# Shaping a minibinder against a PRC-barrel domain-containing protein

The target was a PRC-barrel domain-containing protein from Ermolyevavirinae.

Target sequence: MNKFKCVASSIRPDRNGNAFTLESIKKFENLEKPILVNYDQSRVVGRVTDAEVVDGKLIVSGELVVDITDLFVAPSFRSIDAYVEPDSDTLVHTNIEVMSYGLTTSHSDYEATPVEFLKED

Starting minibinder: GRPITVAEKAEAARTIARVAKQVLAERGRRLTQPIYISVESDGRLHAKVGDQFAINAYIDPETRQVARADIVDDPGGEEPPRETVYIPPRPR

Here is the predicted structure of the unmutated complex.
């Protein structure tokens, strides 16, 4: 298993017109969740073992079975409640259920960073 | 059918907002408050448009887009829709 760290998401509106409130994104904190390919529960490729929101960014670390660079770990969630402001195309999620993470080559979040593999002693 | 993804919900929300603005404009009104959107237990999207009306939006399982929007003047009521708007599928 290869240890990694990255920014998975943030409260900044993303390229797909989705945003988290601070309260909703904090629901990822302190949860351990699998990392999936194509969000397929049978295709587990790692785990997020630590998640913390710092300055509106969801910072995750954990382990992956792969060591390929230029990949992102993106949150997966079910949206329960959301709103749209007048004259905005952004859907703001206020109440979510945390599902998992996805390993992906494309990132929607402007603050997301590619996985950084950490050297083990 | 499979659950609606966040991306599909965001696209649906844009369609709902467009329909809401159109209905308000036909009534001589503007959208001035947020539209609150929830997913109901039967999979439809329920959108509260101020205190004016609600929209019940239905996703076509094949196109994964809103195909039908029912305009309900009693946002929490059981009354039949005042109006139904059919939305043609958009190319992707």
């Amino acid at each position: 298993m290869n240890k990694f760290k990255c920014v998975a998401s943030s409260i900044r509106p993303d390229r797909n017109g989705n945003a988290f409130t601070l309260e909703s994104i904090k629901k990822f904190e302190n949860l351990e969740k699998p990392i999936l390919v194509n969000y397929d529960q049978s295709r587990v490729v790692g785990r997020v073992t630590d998640a913390e929101v710092v300055d509106g960014k969801l910072i995750v670390s954990g382990e992956l079975v792969v060591d390929i660079t230029d990949l992102f770990v993106a949150p997966s969630f079910r949206s329960i409640d959301a709103y749209v402001e007048p004259d905005s195309d952004t859907l703001v999620h206020t109440n979510i259920e945390v599902m998992s993470y996805g390993l992906t080559t494309s990132h929607s979040d402007y603050e997301a960073t590619p996985v950084e593999f950490l050297k083990e002693d | 059918g499979r659950p609606i993804t966040v991306a599909e919900k965001a696209e649906a929300a844009r369609t709902i907002a467009r329909v809401a603005k159109q209905v308000l404009a036909e009534r001589g009104r503007r959208l001035t408050q947020p539209i609150y959107i929830s997913v109901e237990s039967d999979g439809r999207l329920h959108a509260k448009v101020g205190d004016q009306f609600a929209i019940n939006a239905y996703i076509d399982p094949e196109t994964r887009q809103v195909a039908r929007a029912d305009i309900v003047d009693d946002p929490g009521g059981e009354e039949p829709p005042r109006e139904t708007v059919y939305i043609p599928p958009r190319p992707r």

Nothing here was measured in an experiment: both the structures and the effects on binding were computed.

## The binder's first strand

The first variant, with glutamate in place of the binder's Gln33 and valine in place of Ile37, was set against the starting design, and its predicted binding was far inferior. Gln33, in a loop, had only grazed the target's Pro86, while Ile37, in the first strand, had paired backbone to backbone with the target's Ala82. Afterwards the binder could not be placed reliably. The added charge or the shorter strand residue may have been responsible, but their effects could not be separated. The starting design remained the current lead.

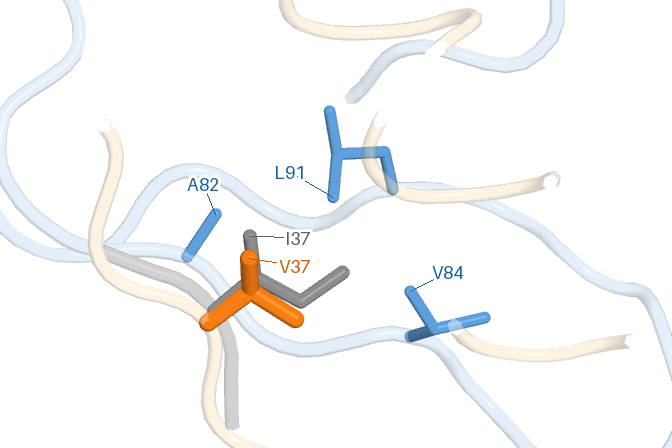
Valine in place of Ile37, with the old side chain gray, the new one orange, and the target's Ala82, Val84 and Leu91 blue. Here and below, any dashes link polar atoms that lie close in one sampled model; the text follows the consensus of the predictions, so the two can differ.

Arginine in place of Tyr36, on the same strand, was predicted to be a probable wash. The tyrosine had rested against the target's Tyr83, whereas arginine only brushed that residue and Ala82. Elsewhere, the binder's Val6 gained contact with the target's Asn18. The aromatic pairing appeared dispensable, but the substitution was not kept.

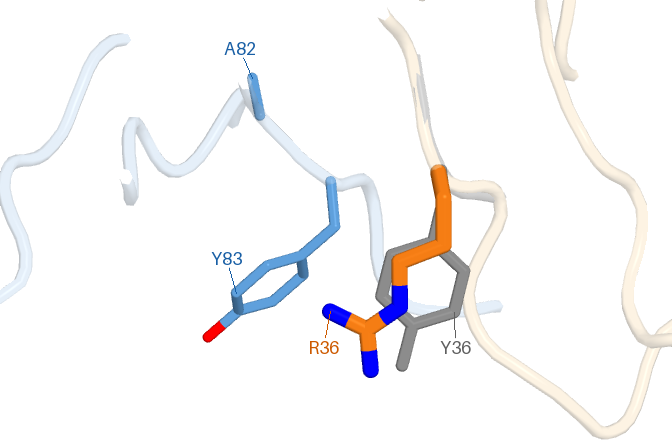
Arginine in place of Tyr36, beside the target's Ala82 and Tyr83.

## The first helix and the neighboring strand

Carrying arginine in place of Lys21, the binder was expected to attach more firmly. The lysine, on the first helix, had found no lasting partner. Arginine formed a salt bridge with the target's Asp89 and a hydrogen bond to the backbone of its Pro86, although the binder's Lys9 slipped off the target's Leu91. Arginine's broad, charged tip probably spanned this acidic loop better. The variant became the current lead.

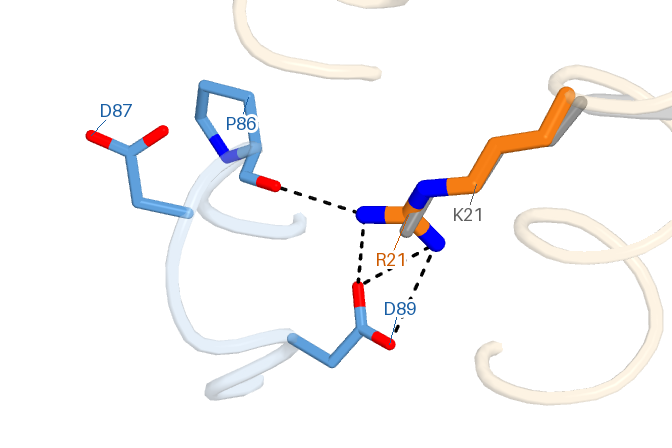
Arginine in place of Lys21, with the target's Pro86, Asp87 and Asp89.

The binder was next given alanine in place of Ile35 and serine in place of Ile37. What followed was a large predicted impairment, and both were dropped. The isoleucines had made backbone hydrogen bonds with the target's Val84 and Ala82, respectively, but the variant had no dependable bound arrangement. Side chains can matter even where the backbone does the bonding: isoleucine favors an extended strand, and smaller residues may have left this one poorly supported.

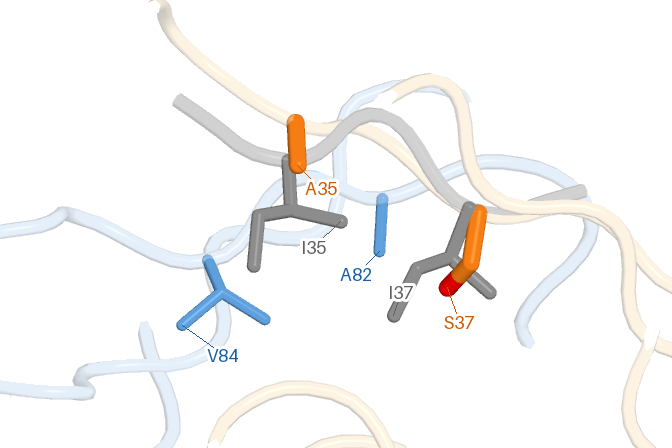
Alanine in place of Ile35 and serine in place of Ile37, laid onto the earlier design's pose beside the target's Ala82 and Val84.

Tyrosine in place of Val6, together with tryptophan in place of Arg21, amounted to a major computed setback. These helix positions had touched the target's Phe77 and its Pro86 and Asp89, respectively. With both changed, no trustworthy complex emerged. Added bulk and the removal of a positive charge were both plausible causes, and the current lead stood.

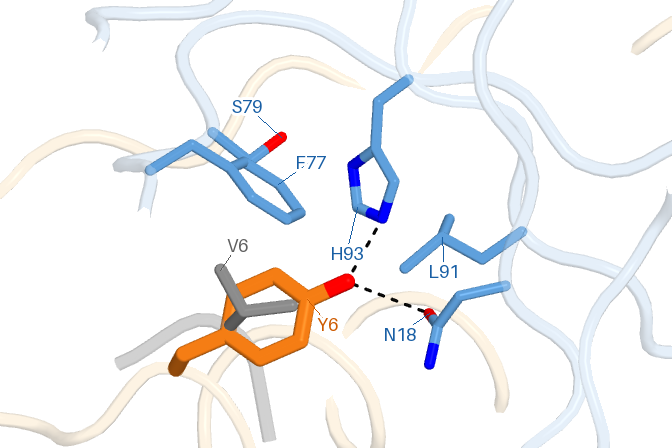
Tyrosine in place of Val6, with the target's Asn18, Phe77, Ser79, Leu91 and His93.

Valine in place of Ala13 was predicted to reduce affinity sharply. Both side chains lay against the target's Leu91, but with valine the binder's Lys9 lost its hydrogen bonds and packing with the target's Ser79 and sat near the like-charged Arg78. New hydrogen bonds from the binder's Arg14 and Arg21 did not compensate. A branched residue in the middle of the helix probably pushed it out of position, and alanine stayed.

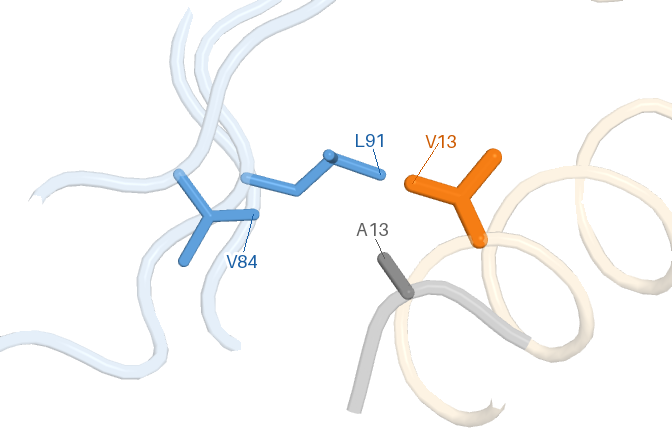
Valine in place of Ala13, near the target's Val84 and Leu91.

Compared with the current lead, a variant with tryptophan in place of Val6 showed far poorer modelled binding. Tryptophan still met the target's Phe77, and the binder's Arg14 and Arg21 gained hydrogen bonds to the target backbone. Once again, however, the binder's Lys9 let go of the target's Ser79, suggesting that the large ring had changed how the helix sat. Valine was retained.

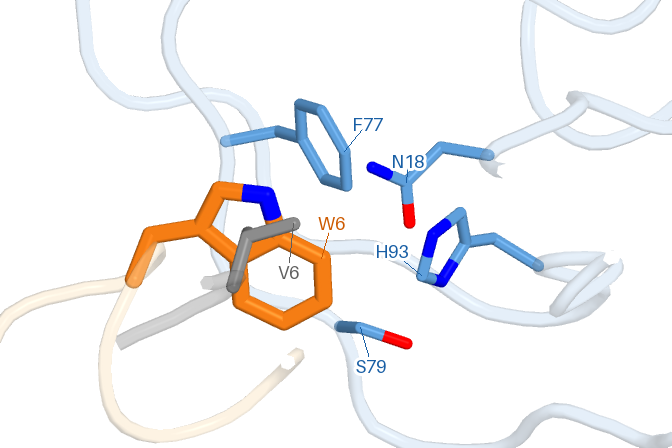
Tryptophan in place of Val6, with the target's Asn18, Phe77, Ser79 and His93.

## Along the helix face

Lysine in place of Ala17, with glycine in place of the binder's Glu79, was predicted to be a large improvement. The alanine had scarcely reached the target's Val84 and Asp89. Lysine lay along the target's Val84 and Pro86 and hydrogen-bonded to the backbone of Glu85, Pro86 and Ser88. Its hydrocarbon stem and charged tip seemed well matched to a loop offering both nonpolar surface and carbonyl oxygens.

The binder's Pro34 also shifted from the target's Tyr83 to Glu85, its Ser38 gained a hydrogen bond to the target's Asp81, and its Arg21 lost the salt bridge to Asp89. Binder position 79, in a loop, made no lasting contact before or after. Lysine was thus the likelier contributor, though it was never introduced alone. Both substitutions were carried forward.

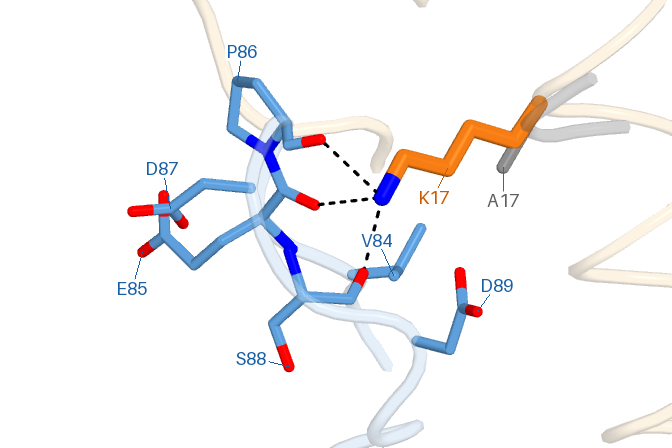
Lysine in place of Ala17, beside the target's residues Val84 through Asp89.

With lysine in place of Ala10, the binder was expected to hold on more tightly. Alanine had only skimmed the target's Asn18 and Leu91. Lysine pressed against the target's Gly17 and Leu91, hydrogen-bonded to the backbone of Gly17 and Asp89, and formed a salt bridge with Asp89, as the binder's Arg14 now did too. Its length apparently let it link separate stretches of the target. This variant became the current lead.

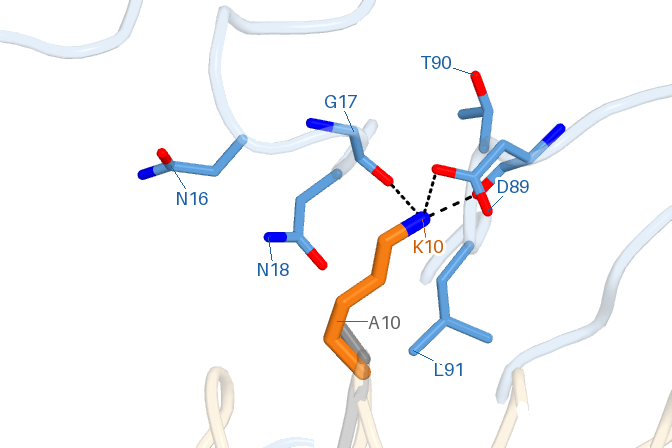
Lysine in place of Ala10, among target residues including Gly17, Asp89 and Leu91.

Putting glutamate in place of Val6 brought a severe loss of predicted binding, and it was not kept. Contact with the target's Phe77 survived, but the binder's Pro3 left the target's Arg78, and its Lys10 lost the hydrogen bond to the target's Gly17. A longer, charged side chain probably fitted this aromatic neighborhood less well than compact, nonpolar valine.

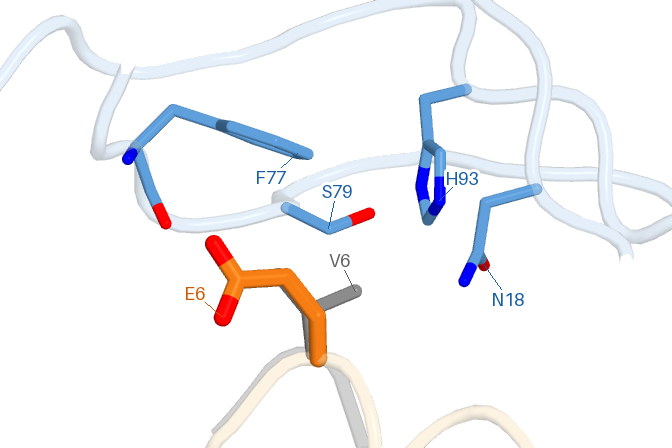
Glutamate in place of Val6, with the target's Asn18, Phe77, Ser79 and His93.

## Side chains across strand and helix

Arginine in place of Tyr36, tried again on the current lead, came out as a neutral change in the predictions. As before, packing against the target's Tyr83 gave way to glancing contact with it and Ala82. The altered helix had evidently made this strand position no more demanding, and tyrosine stayed.

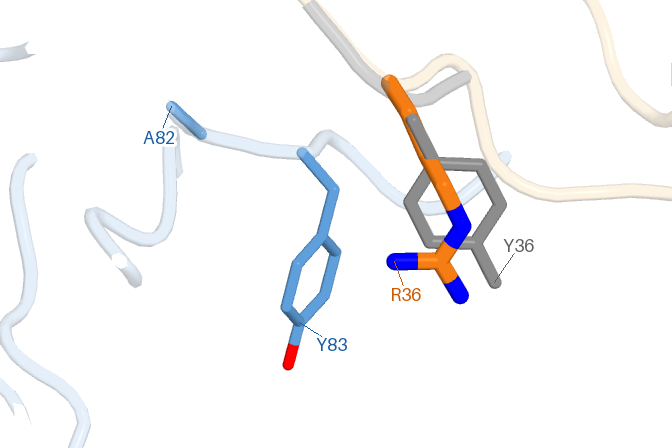
Arginine in place of Tyr36, next to the target's Ala82 and Tyr83.

Glutamine in place of Lys17, paired with methionine in place of Ile37, was computed to be roughly affinity-neutral. Glutamine kept contact with the target's Val84 and the backbone of Ser88 but gave up Glu85 and Pro86, and the binder's Pro34 also left Glu85. Methionine preserved the backbone pairing with the target's Ala82 and added packing against Val84 and Leu91. A gain on the strand may have offset a loss on the helix, or both may have mattered little. Neither was adopted.

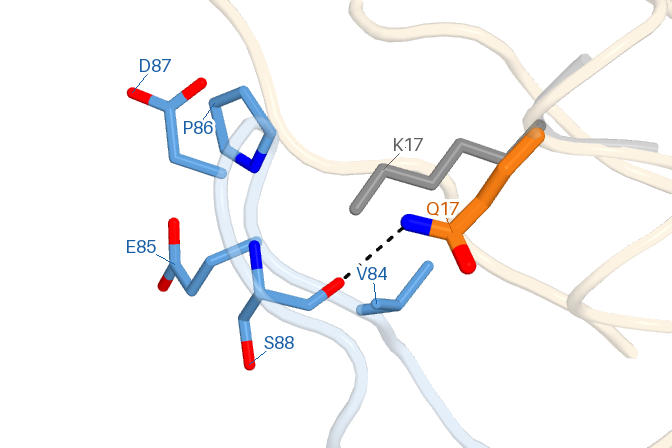
Glutamine in place of Lys17, beside the target's residues Val84 through Ser88.

Tryptophan in place of Val6 was then set against the current lead, and its predicted binding was again far inferior. The ring touched the target's Asn16 and Asn18 as well as Phe77, and the binder's Arg21 gained a salt bridge with the target's Asp87. But the binder's Lys10 lost its hydrogen bond to Gly17, its salt bridge with Asp89 and its packing against Leu91 on the target. The extra bulk seemed to cost more along the helix than it earned locally, so valine stayed.

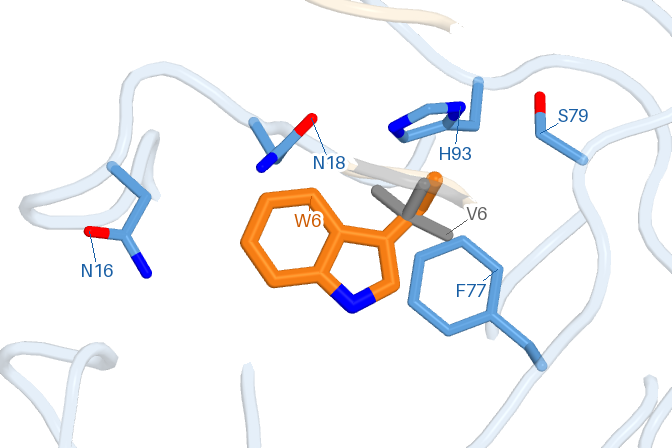
Tryptophan in place of Val6, among target residues including Asn16, Asn18 and Phe77.

Tyrosine in place of Arg14 was a probable wash for modelled binding. This helix position lost its salt bridge to the target's Asp89 and found no stable replacement. The binder's Lys10 also lost its own bridge to Asp89 and its hydrogen bond to the target's Gly17. Those interactions were apparently less important than they looked, and the current lead was unchanged.

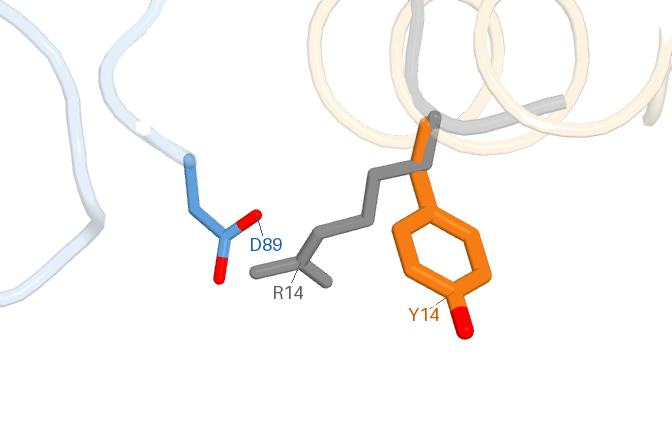
Tyrosine in place of Arg14, with the target's Asp89.

Carrying lysine in place of Arg14 and leucine in place of Ile35, the binder was expected to attach about as firmly as before. Binder positions 10 and 14 lost the same interactions as in the preceding variant. Leucine kept the backbone hydrogen bond with the target's Val84 and also nestled against it, while the binder's Pro34 regained the target's Tyr83. The strand appeared to accept another sizable nonpolar residue, but neither substitution was kept.

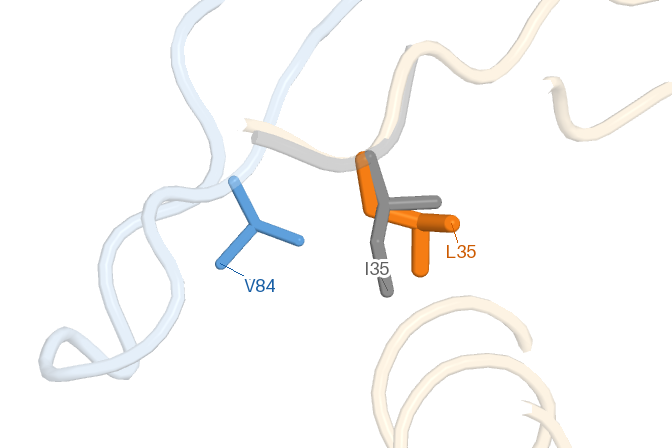
Leucine in place of Ile35, beside the target's Val84.

The binder was changed to carry histidine in place of Tyr36 and phenylalanine in place of His46, with no net effect on predicted binding. Histidine leaned on the target's Tyr83 as tyrosine had. Position 46, on the binder's second strand, had no persistent target contact with either side chain. The current lead held.

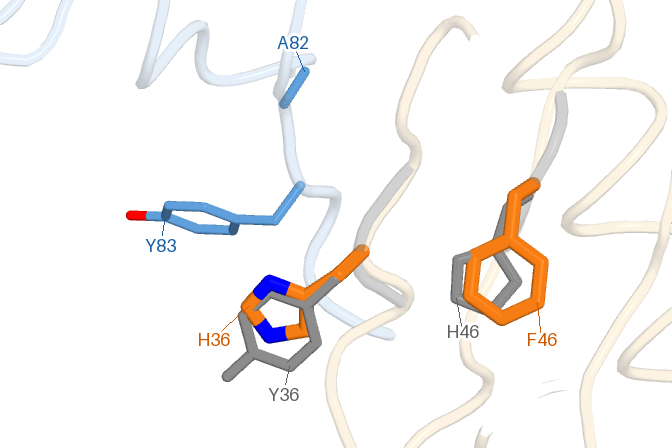
Histidine in place of Tyr36 and phenylalanine in place of His46, with the target's Ala82 and Tyr83.

## The whole interface

The best design carried lysine in place of both Ala10 and Ala17, arginine in place of Lys21, and glycine in place of Glu79. It was predicted to bind far better than the start, and its interface was modelled with confidence.

Final minibinder: GRPITVAEKKEAARTIKRVARQVLAERGRRLTQPIYISVESDGRLHAKVGDQFAINAYIDPETRQVARADIVDDPGGEGPPRETVYIPPRPR

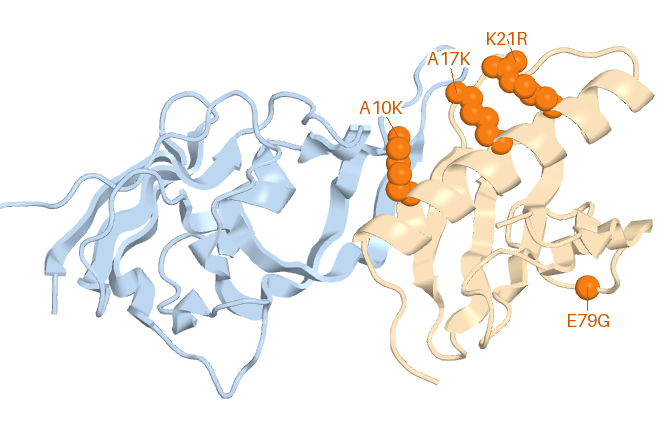
The final complex, with the target pale blue, the binder pale orange, and the side chains that differ from the start as orange spheres.

The predictions favored a binder strand whose Ile35, Ile37 and Val39 paired with the backbone of the target's Val84, Ala82 and Ile80. Sizable nonpolar residues suited positions 35 and 37: variants containing leucine or methionine there held level, while those that shortened these side chains fared badly, always in paired substitutions.

On the binder's helix, they favored long, positive side chains at positions 10, 17 and 21, reaching the target's acidic loop and its backbone. They also favored compact Val6 against the target's Phe77 and small Ala13 against its Leu91, with the binder's Lys9 holding the target's Ser79. Binder positions 14 and 36 were forgiving. The changes to avoid were bulk or negative charge at position 6 and even a modest enlargement at position 13.